Researcher: The target is an SCP domain-containing protein from Actinomycetes, possibly just one domain of it. The site is a mostly helical surface bordered by loops and strands.

Target sequence: MFDLVRRTALAAAAPAALLALTAAPAHAVAGGPTTEQVLMAEVVALTNQERMANGCGELAVDEELTIASVRQAHYMAATGDFGHIGWRGSTFETRTEAVGYDYVAAENIGWGYSGPDEVMVAWMNSPAHRANILNCTVRSFGAGVQRAANGTFYWTQVFGYR

Starting minibinder, 89 residues: MADETFEEYVQDLLKNGKISKARAERYRSAYEQLTATSKSYEEILAQIDEEDRRNRGGDDDDLYPPPPPRDRDRDRDRDRDKDGKRFII

Structure prediction before any mutation:
């Protein structure tokens, strides 16, 4: 008997006594994913969906490639400088080397798309970006998404052979 | 707890017809992989925010060397995409 009733979402009763000390915003931050984490998960899912639909294997999420992707998305969001060059003149090769990842393959970036479907359509409609996504010999990747102060999203994915 | 909050998000997308069951499963798998890194993700964001604050303030520039001088060489021009998008490998 494995059927659980899905009405367990009634957590509203518990917060009333718990939040006697007006600290509600801190609990929300500690408990849930950020918008950026949600968008990163969606980019991972949609990238692998495109690969499977085109005969490539799924990529594994790699922690070092994720770190490198987040650093570049953060740089672009913090400065407004859209490009492959990041802090201290870094490139995707040097950013991934700095976190211990060898055999990096490529980087795709995007700017100004408000959702993951939009940036995926843009990348898949650009021959060079599409080739990076559909390189069937890469094995892993990471995604990074950061929102700038003006609300603009910056998107990064970095692919690796390892 | 974080998994329950993300699951509520996925269930809402399913209920509203925004994603298929197959896509929902891909979202769950992707989020599980990301949360295997999410502790370092939040720590990395906090470290990046602190580094950015120091770099913008100028007081801790020795943490990172100054950016190289701007180079007007066409090979470093990021704006080569004819349809207005940046096209960089």
């Amino acid at each position: 008997m494995f059927d659980l009733v899905r009405r367990t979402a009634l957590a509203a009763a518990a917060p009333a006594a718990l939040l006697a000390l007006t600290a509600a915003p801190a609990h929300a931050v500690a408990g849930g994913p950020t918008t950026e984490q949600v968008l990163m998960a969606e980019v991972v899912a949609l990238t692998n969906q495109e690969r499977m639909a085109n005969g490539c294997g799924e990529l594994a999420v790699d922690e070092e490639l994720t770190i490198a992707s987040v650093r570049q998305a953060h740089y672009m969001a913090a400065t407004g400088d859209f490009g492959h060059i990041g802090w201290r003149g870094s490139t995707f090769e040097t950013r991934t080397e700095a976190v211990g990842y060898d055999y990096v393959a490529a980087e795709n970036i995007g700017w100004g798309y408000s959702g993951p479907d939009e940036v995926m359509v843009a990348w898949m409609n650009s021959p060079a970006h599409r080739a990076n996504i559909l390189n069937c010999t890469v094995r892993s990747f990471g995604a990074g998404v950061q929102r700038a102060a003006n609300g603009t999203f910056y998107w990064t994915q970095v692919f690796g052979y390892r | 707890m974080a998994d329950e909050t993300f699951e509520e998000y996925v269930q809402d997308l399913l209920k509203n017809g925004k994603i298929s069951k197959a896509r929902a499963e891909r979202y769950r798998s992707a989020y599980e992989q990301l949360t295997a890194t999410s502790k370092s993700y939040e720590e990395i964001l906090a470290q990046i925010d602190e580094e950015d604050r120091r770099n913008r303030g100028g007081d801790d520039d020795d943490l990172y060397p100054p950016p190289p001088p701007r180079d007007r060489d066409r090979d470093r021009d990021r704006d080569r995409d004819k349809d207005g998008k940046r096209f960089i490998i």

Modeller: The binder lays three helices against that site, followed by a long, highly charged tail. Every structure and outcome here is computed, with nothing measured. Each variant is compared with the parent, the best design so far, and because substitutions come in pairs, an outcome belongs to the pair.

Researcher: What happens with phenylalanine in place of Tyr31 and valine in place of Ile44?

Modeller: That variant scores far below the parent. Binder Tyr31, in helix 2, rests on target Pro33 and Ala41, while Ile44, in helix 3, meets target Ile67. Only a hydroxyl and one carbon are removed, yet the variant cannot be placed reliably on the target, so no new contacts explain the drop.

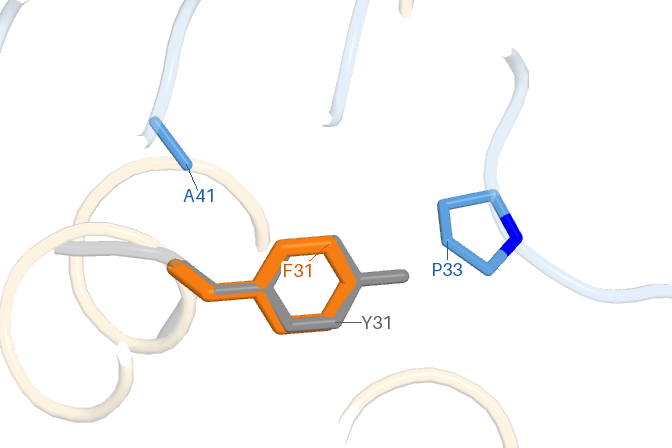
Phenylalanine (orange) in place of binder Tyr31 (gray), with target Pro33 and Ala41 (blue). Here and below, any dashes link polar atoms that lie close in one sampled model; only those that persist from model to model count as bonds in the text.

Researcher: And glycine in place of Arg23, with glutamine in place of Arg86?

Modeller: The pair is predicted to be tolerated, with no gain, so the parent stays. In helix 2, glycine gives up arginine's packing on target Leu46 and salt bridge to Asp117. The binder shifts, and its previously unengaged tail position 86 reaches target Gly112 and Tyr113. The effects may cancel, or both may be small.

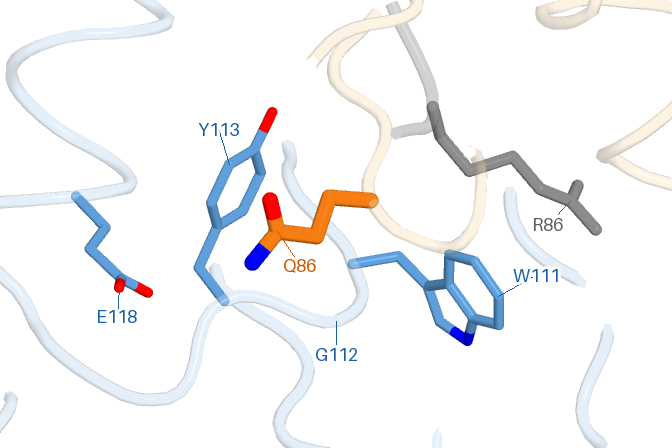
Glutamine in place of Arg86, with target Trp111, Gly112, Tyr113 and Glu118.

Researcher: What about valine in place of Ile48 and leucine in place of Ile89?

Modeller: This variant is superior by the score and becomes the parent. In helix 3, the smaller valine keeps target Arg71 and His74 but leaves Val70. At the binder's tip, Ile89 offers only a backbone hydrogen bond to target His84. In the shifted pose, Leu89 keeps it, nestles against target Phe82, Gly83, His84 and Ile109, and bonds through its backbone to Ile109 and His129. Leucine's different branching may seat the tip better.

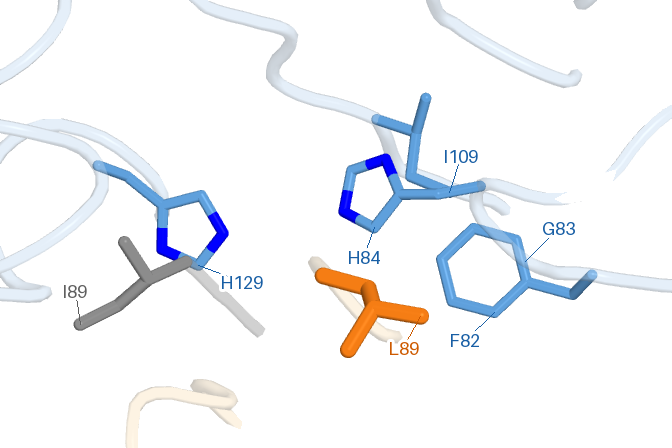
Leucine in place of Ile89, with target Phe82, His84, Ile109 and His129.

Researcher: How does lysine in place of Glu51 fare, with asparagine in place of Asp79?

Modeller: The variant is much less likely to bind, by the model. Glu51, in binder helix 3, forms a salt bridge with target Arg71; lysine loses it and only grazes target Val99. Tail residue Asn79 hardly reaches target His129. A positive charge near the arginine is a plausible cause.

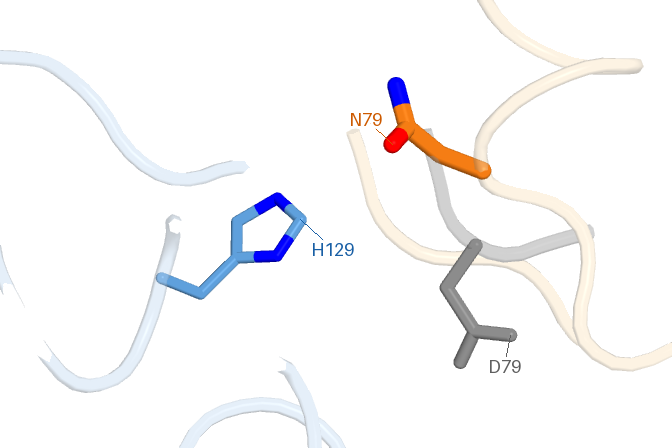
Asparagine in place of Asp79, with target His129.

Researcher: Take tryptophan in place of Arg23 and serine in place of Tyr64.

Modeller: Together they are predicted to be very damaging. Tryptophan covers target Ala45, Leu46 and Gln49 but cannot pair with Asp117, and tail position 64 has no stable contact either way. Glycine also lacks that salt bridge in a tolerated variant, so bulk seems the likelier problem: the pose moves, and binder Phe6 and Tyr9 lose packing on target Ala41 and Glu42, respectively.

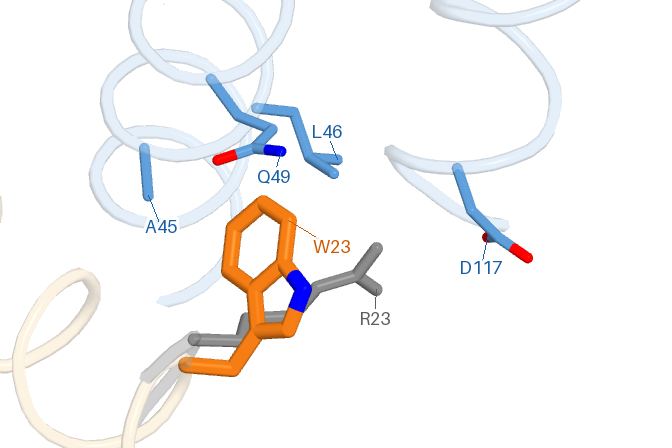
Tryptophan in place of Arg23, with target Ala45, Leu46, Gln49 and Asp117.

Researcher: What of isoleucine in place of Leu45 and glutamate in place of Pro68?

Modeller: The result is far inferior by the score. In helix 3, isoleucine presses on target His74, which leucine only brushes, but binder Asp52 loses its packing and hydrogen bond there. Tail position 68 remains unengaged. Branching near the backbone may disturb how the helix sits.

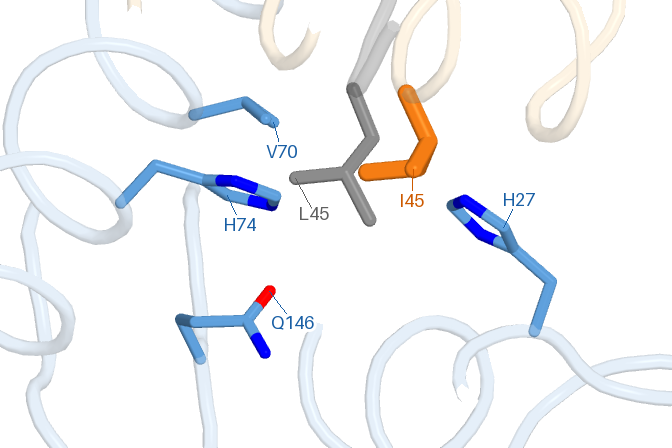
Isoleucine in place of Leu45, with target Val70, His74 and Gln146.

Researcher: And leucine in place of Gln33, with aspartate in place of Arg74?

Modeller: It scores far below the parent. Gln33, in binder helix 2, lies against target Val61 and hydrogen-bonds to its backbone, which a leucine side chain cannot do. Tail residue Arg74 only skims target Phe82 and Gly83. The missing bond is a suspect, though the variant has no dependable pose to inspect.

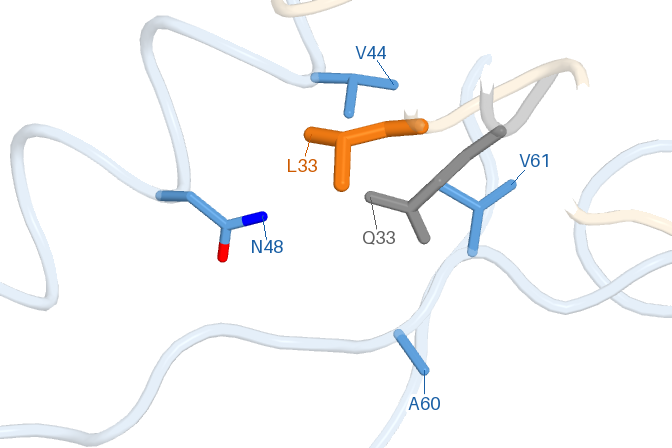
Leucine in place of Gln33, with target Val44, Asn48, Ala60 and Val61.

Researcher: What follows from valine in place of Leu34 and tyrosine in place of Arg56?

Modeller: The variant is much less likely to bind, by the model. Both positions keep their partners: target Met40 and Ala41 for position 34 in helix 2, and target Trp87 for position 56 in helix 3. However, the binder moves, its Asp52 losing packing on target His74 and its Asn55 on target Trp87. Either change in shape could be responsible.

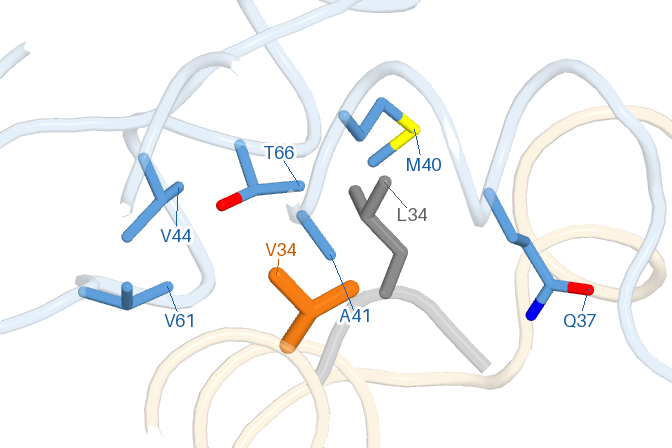
Valine in place of Leu34, with target Met40, Ala41 and their neighbors.

Researcher: Consider threonine in place of Ser38 and isoleucine in place of Glu51.

Modeller: These are predicted to be advantageous, and both carry forward. In the loop before helix 3, threonine trades serine's hydrogen bonds to target Glu63 for packing. Isoleucine likewise replaces the salt bridge to target Arg71 with packing, perhaps suiting arginine's hydrocarbon stretch. The pose adjusts, bringing binder Tyr31 onto target Gln37 and binder Tyr41 onto target Thr34 and Glu36. The Glu51 salt bridge appears dispensable.

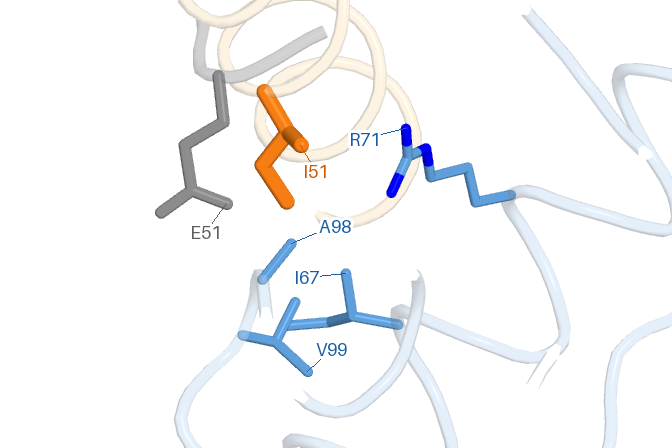
Isoleucine in place of Glu51, with target Ile67, Arg71, Ala98 and Val99.

Researcher: What about valine in place of Phe6 and tryptophan in place of the binder's Glu42?

Modeller: That design is far inferior by the score. Phe6, in helix 1, spans target Pro33, Val38 and Ala41, whereas Glu42, in helix 3, scarcely meets target Thr34. Valine may underfill the nonpolar patch, or tryptophan may crowd the interface; the pose is too uncertain to tell.

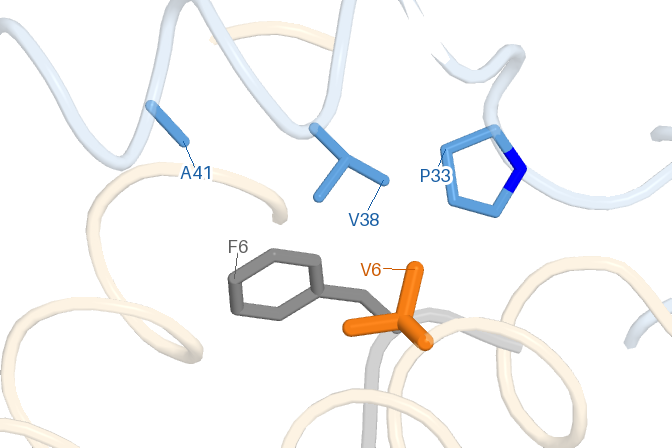
Valine in place of Phe6, overlaid on the parent's pose, with target Pro33, Val38 and Ala41.

Researcher: And leucine in place of Gln33, now with glutamate in place of Asp77?

Modeller: This also scores far below the parent. Leucine still touches target Val61 but loses the hydrogen bond to its backbone, while tail position 77 has no lasting contact before or after. Two poor variants share this leucine, which suggests the bond matters without isolating it.

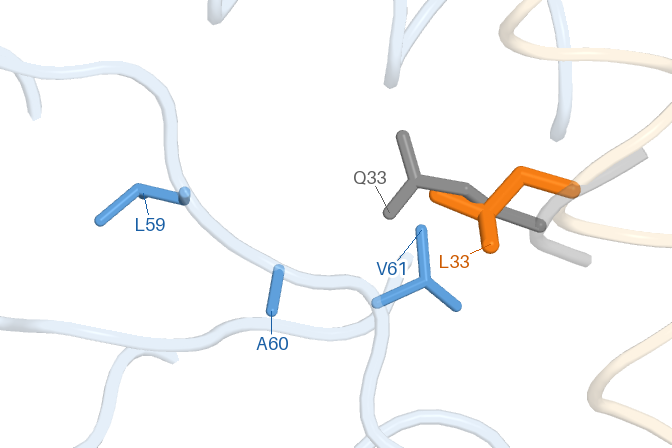
Leucine in place of Gln33, with target Leu59, Ala60 and Val61.

Researcher: How about arginine in place of Ile51 and lysine in place of Arg86?

Modeller: The pair is predicted to be strongly damaging. Tail position 86 goes from grazing target Trp111 to contacting Gly112 and Tyr113, with a salt bridge to Glu118. But binder Arg51 puts a positive charge beside target Arg71, where isoleucine packs. Repulsion would fit both this result and the earlier lysine at 51.

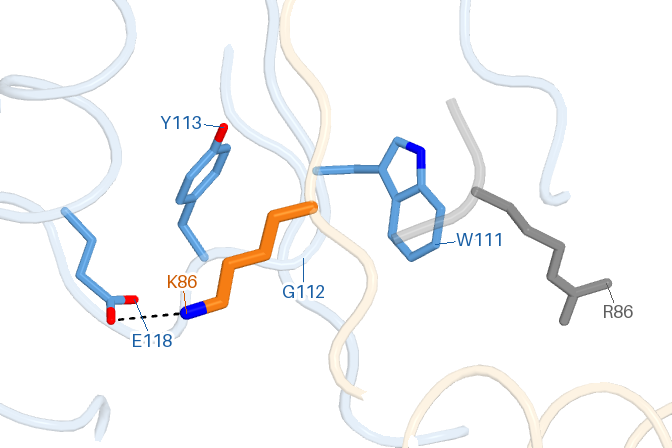
Lysine in place of Arg86, with target Trp111, Gly112, Tyr113 and Glu118.

Researcher: What comes of phenylalanine in place of Lys39 and asparagine in place of Pro65?

Modeller: The variant is far less likely to bind, by the model. Loop residue Lys39 only brushes target Gln37, the ring finds little more, and tail position 65 stays unengaged. The pose shifts and binder Tyr31, Thr38 and Gln47 lose packing, but the local contacts do not explain why.

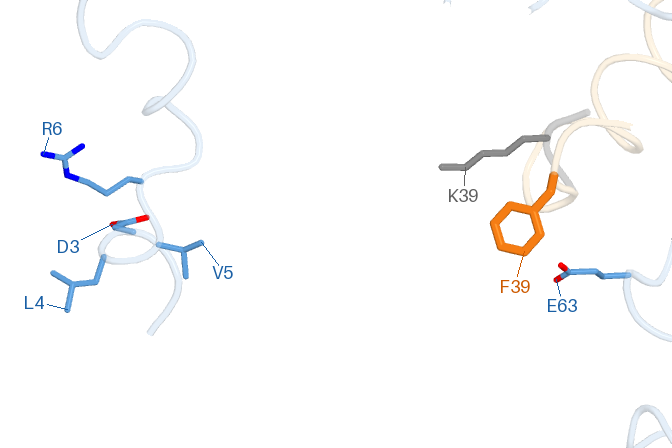
Phenylalanine in place of Lys39, with target Glu63 and Asp3 through Arg6.

Researcher: Take lysine in place of Val48 and arginine in place of Leu89.

Modeller: They score far below the parent. In this parent, Leu89 merely skims target Glu107; arginine reaches target Phe82, His84 and Ile109 and adds backbone hydrogen bonds. Meanwhile, lysine gives up valine's packing, here on target Val70 and Arg71. Lost helix packing and a charge near that arginine may outweigh the tail's gains.

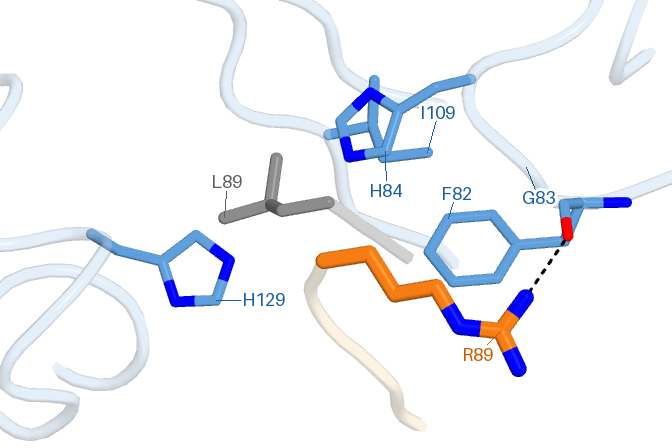
Arginine in place of Leu89, with target Phe82, His84, Ile109 and His129.

Researcher: And tryptophan in place of Tyr27, with isoleucine in place of Asp77?

Modeller: This one is inferior by the score. Tyr27, in helix 2, lies on target Glu42 and Ala45. Tryptophan leaves Ala45 for target Val38 and Ala41, hydrogen-bonding to the Val38 backbone. Binder Tyr9 loses its hold on target Glu42, possibly displaced by the larger ring. Tail position 77 still finds no regular partner.

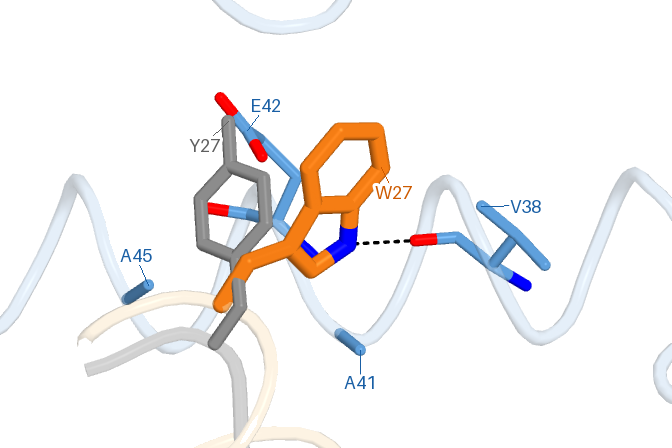
Tryptophan in place of Tyr27, with target Val38, Ala41, Glu42 and Ala45.

Researcher: What happens with glutamate in place of Asp52 and proline in place of Lys85?

Modeller: The variant scores about level with the parent and is not kept. In helix 3, either acid forms a salt bridge with target Arg71 and leans on Trp87, so the extra length seems acceptable. In the tail, proline only grazes target Trp111 and Gly112, where lysine has no stable contact.

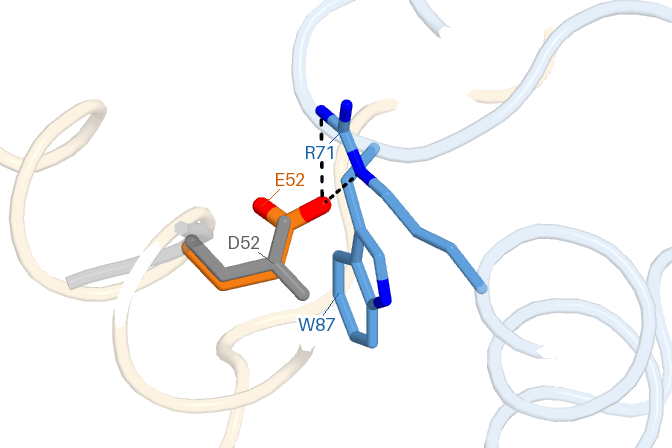
Glutamate in place of Asp52, with target Arg71 and Trp87.

Researcher: What of proline in place of Ser40 and histidine in place of Arg86?

Modeller: This variant is more likely to bind, by the model, and becomes the parent. Direct contacts do not explain it: position 40 loses a faint touch on target Gln37, and position 86 still just brushes target Trp111. As the pose shifts, binder Tyr27 gains target Leu46, binder Thr38 gains target Thr66, and the binder's Lys39 backbone bonds to target Glu63, though some other contacts go. Proline may stiffen the loop entering helix 3.

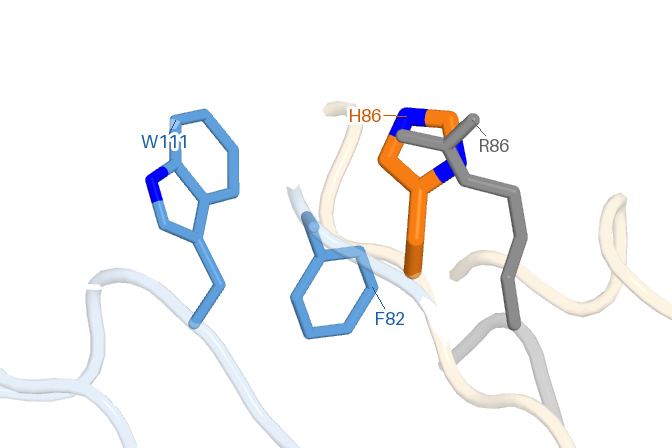
Histidine in place of Arg86, with target Phe82 and Trp111.

Researcher: And serine in place of Ala2, with lysine in place of Ile44?

Modeller: That pair is predicted to be very damaging. Position 2, in helix 1, stays peripheral. Ile44 sits on target Ile67 and Val70; lysine keeps Ile67 and forms a salt bridge with target Glu63, but leaves Val70. The binder's Lys39 also loses its bond to Glu63. The new charge pair probably cannot replace the nonpolar fit.

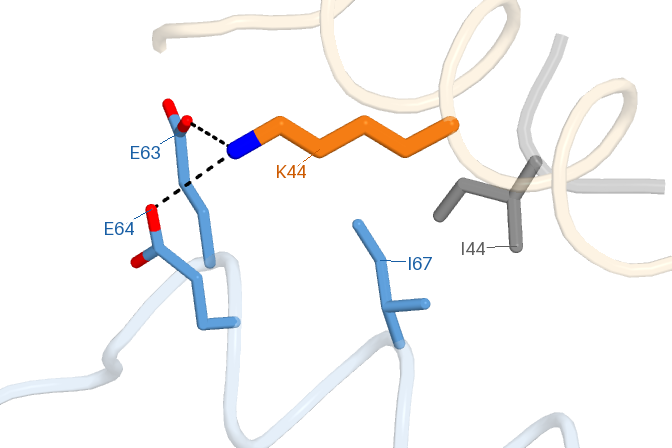
Lysine in place of Ile44, with target Glu63, Glu64 and Ile67.

Researcher: Which design is best overall?

Modeller: The one carrying Thr38, Pro40, Val48, Ile51, His86 and Leu89. It scores far above the start, and its interface is confidently predicted.

Its sequence: MADETFEEYVQDLLKNGKISKARAERYRSAYEQLTATTKPYEEILAQVDEIDRRNRGGDDDDLYPPPPPRDRDRDRDRDRDKDGKHFIL

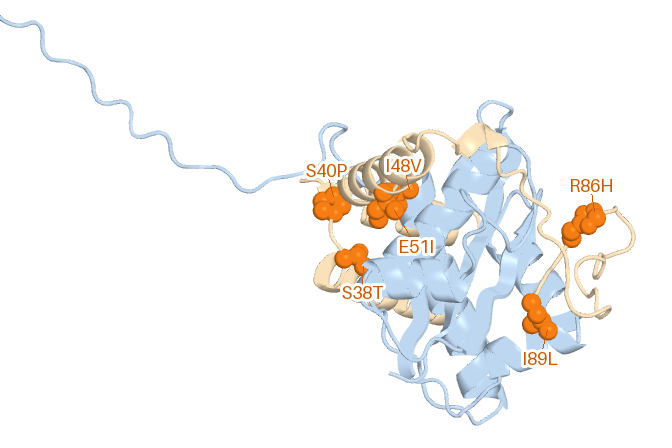
The final complex, with the target pale blue, the binder pale orange and the substituted side chains as orange spheres.

Researcher: So what does this target want from a binder?

Modeller: The predictions favor aromatic and nonpolar side chains along the target stretch from Pro33 to Leu46, supplied by binder Phe6, Tyr9, Tyr27, Ala30, Tyr31 and Leu34. They also favor a hydrogen-bonding side chain like binder Gln33 facing the backbone of target Val61, and threonine at 38 and proline at 40 in the following loop.

In helix 3, binder Tyr41 combines packing with hydrogen bonds to target Val145 and Gln146. Aliphatic residues at binder positions 44, 45, 48 and 51 cover target Ile67, Val70, Arg71 and His74, and either acid at 52 pairs with that arginine.

Since no substitution appears alone, the cautions are inferences: avoid positive charges at binder positions 44, 48 and 51, tryptophan at 23 or 27, leucine at 33, and smaller side chains at 6 or 34. The predictions favor preserving the fit of the helices over adding contacts in the tail.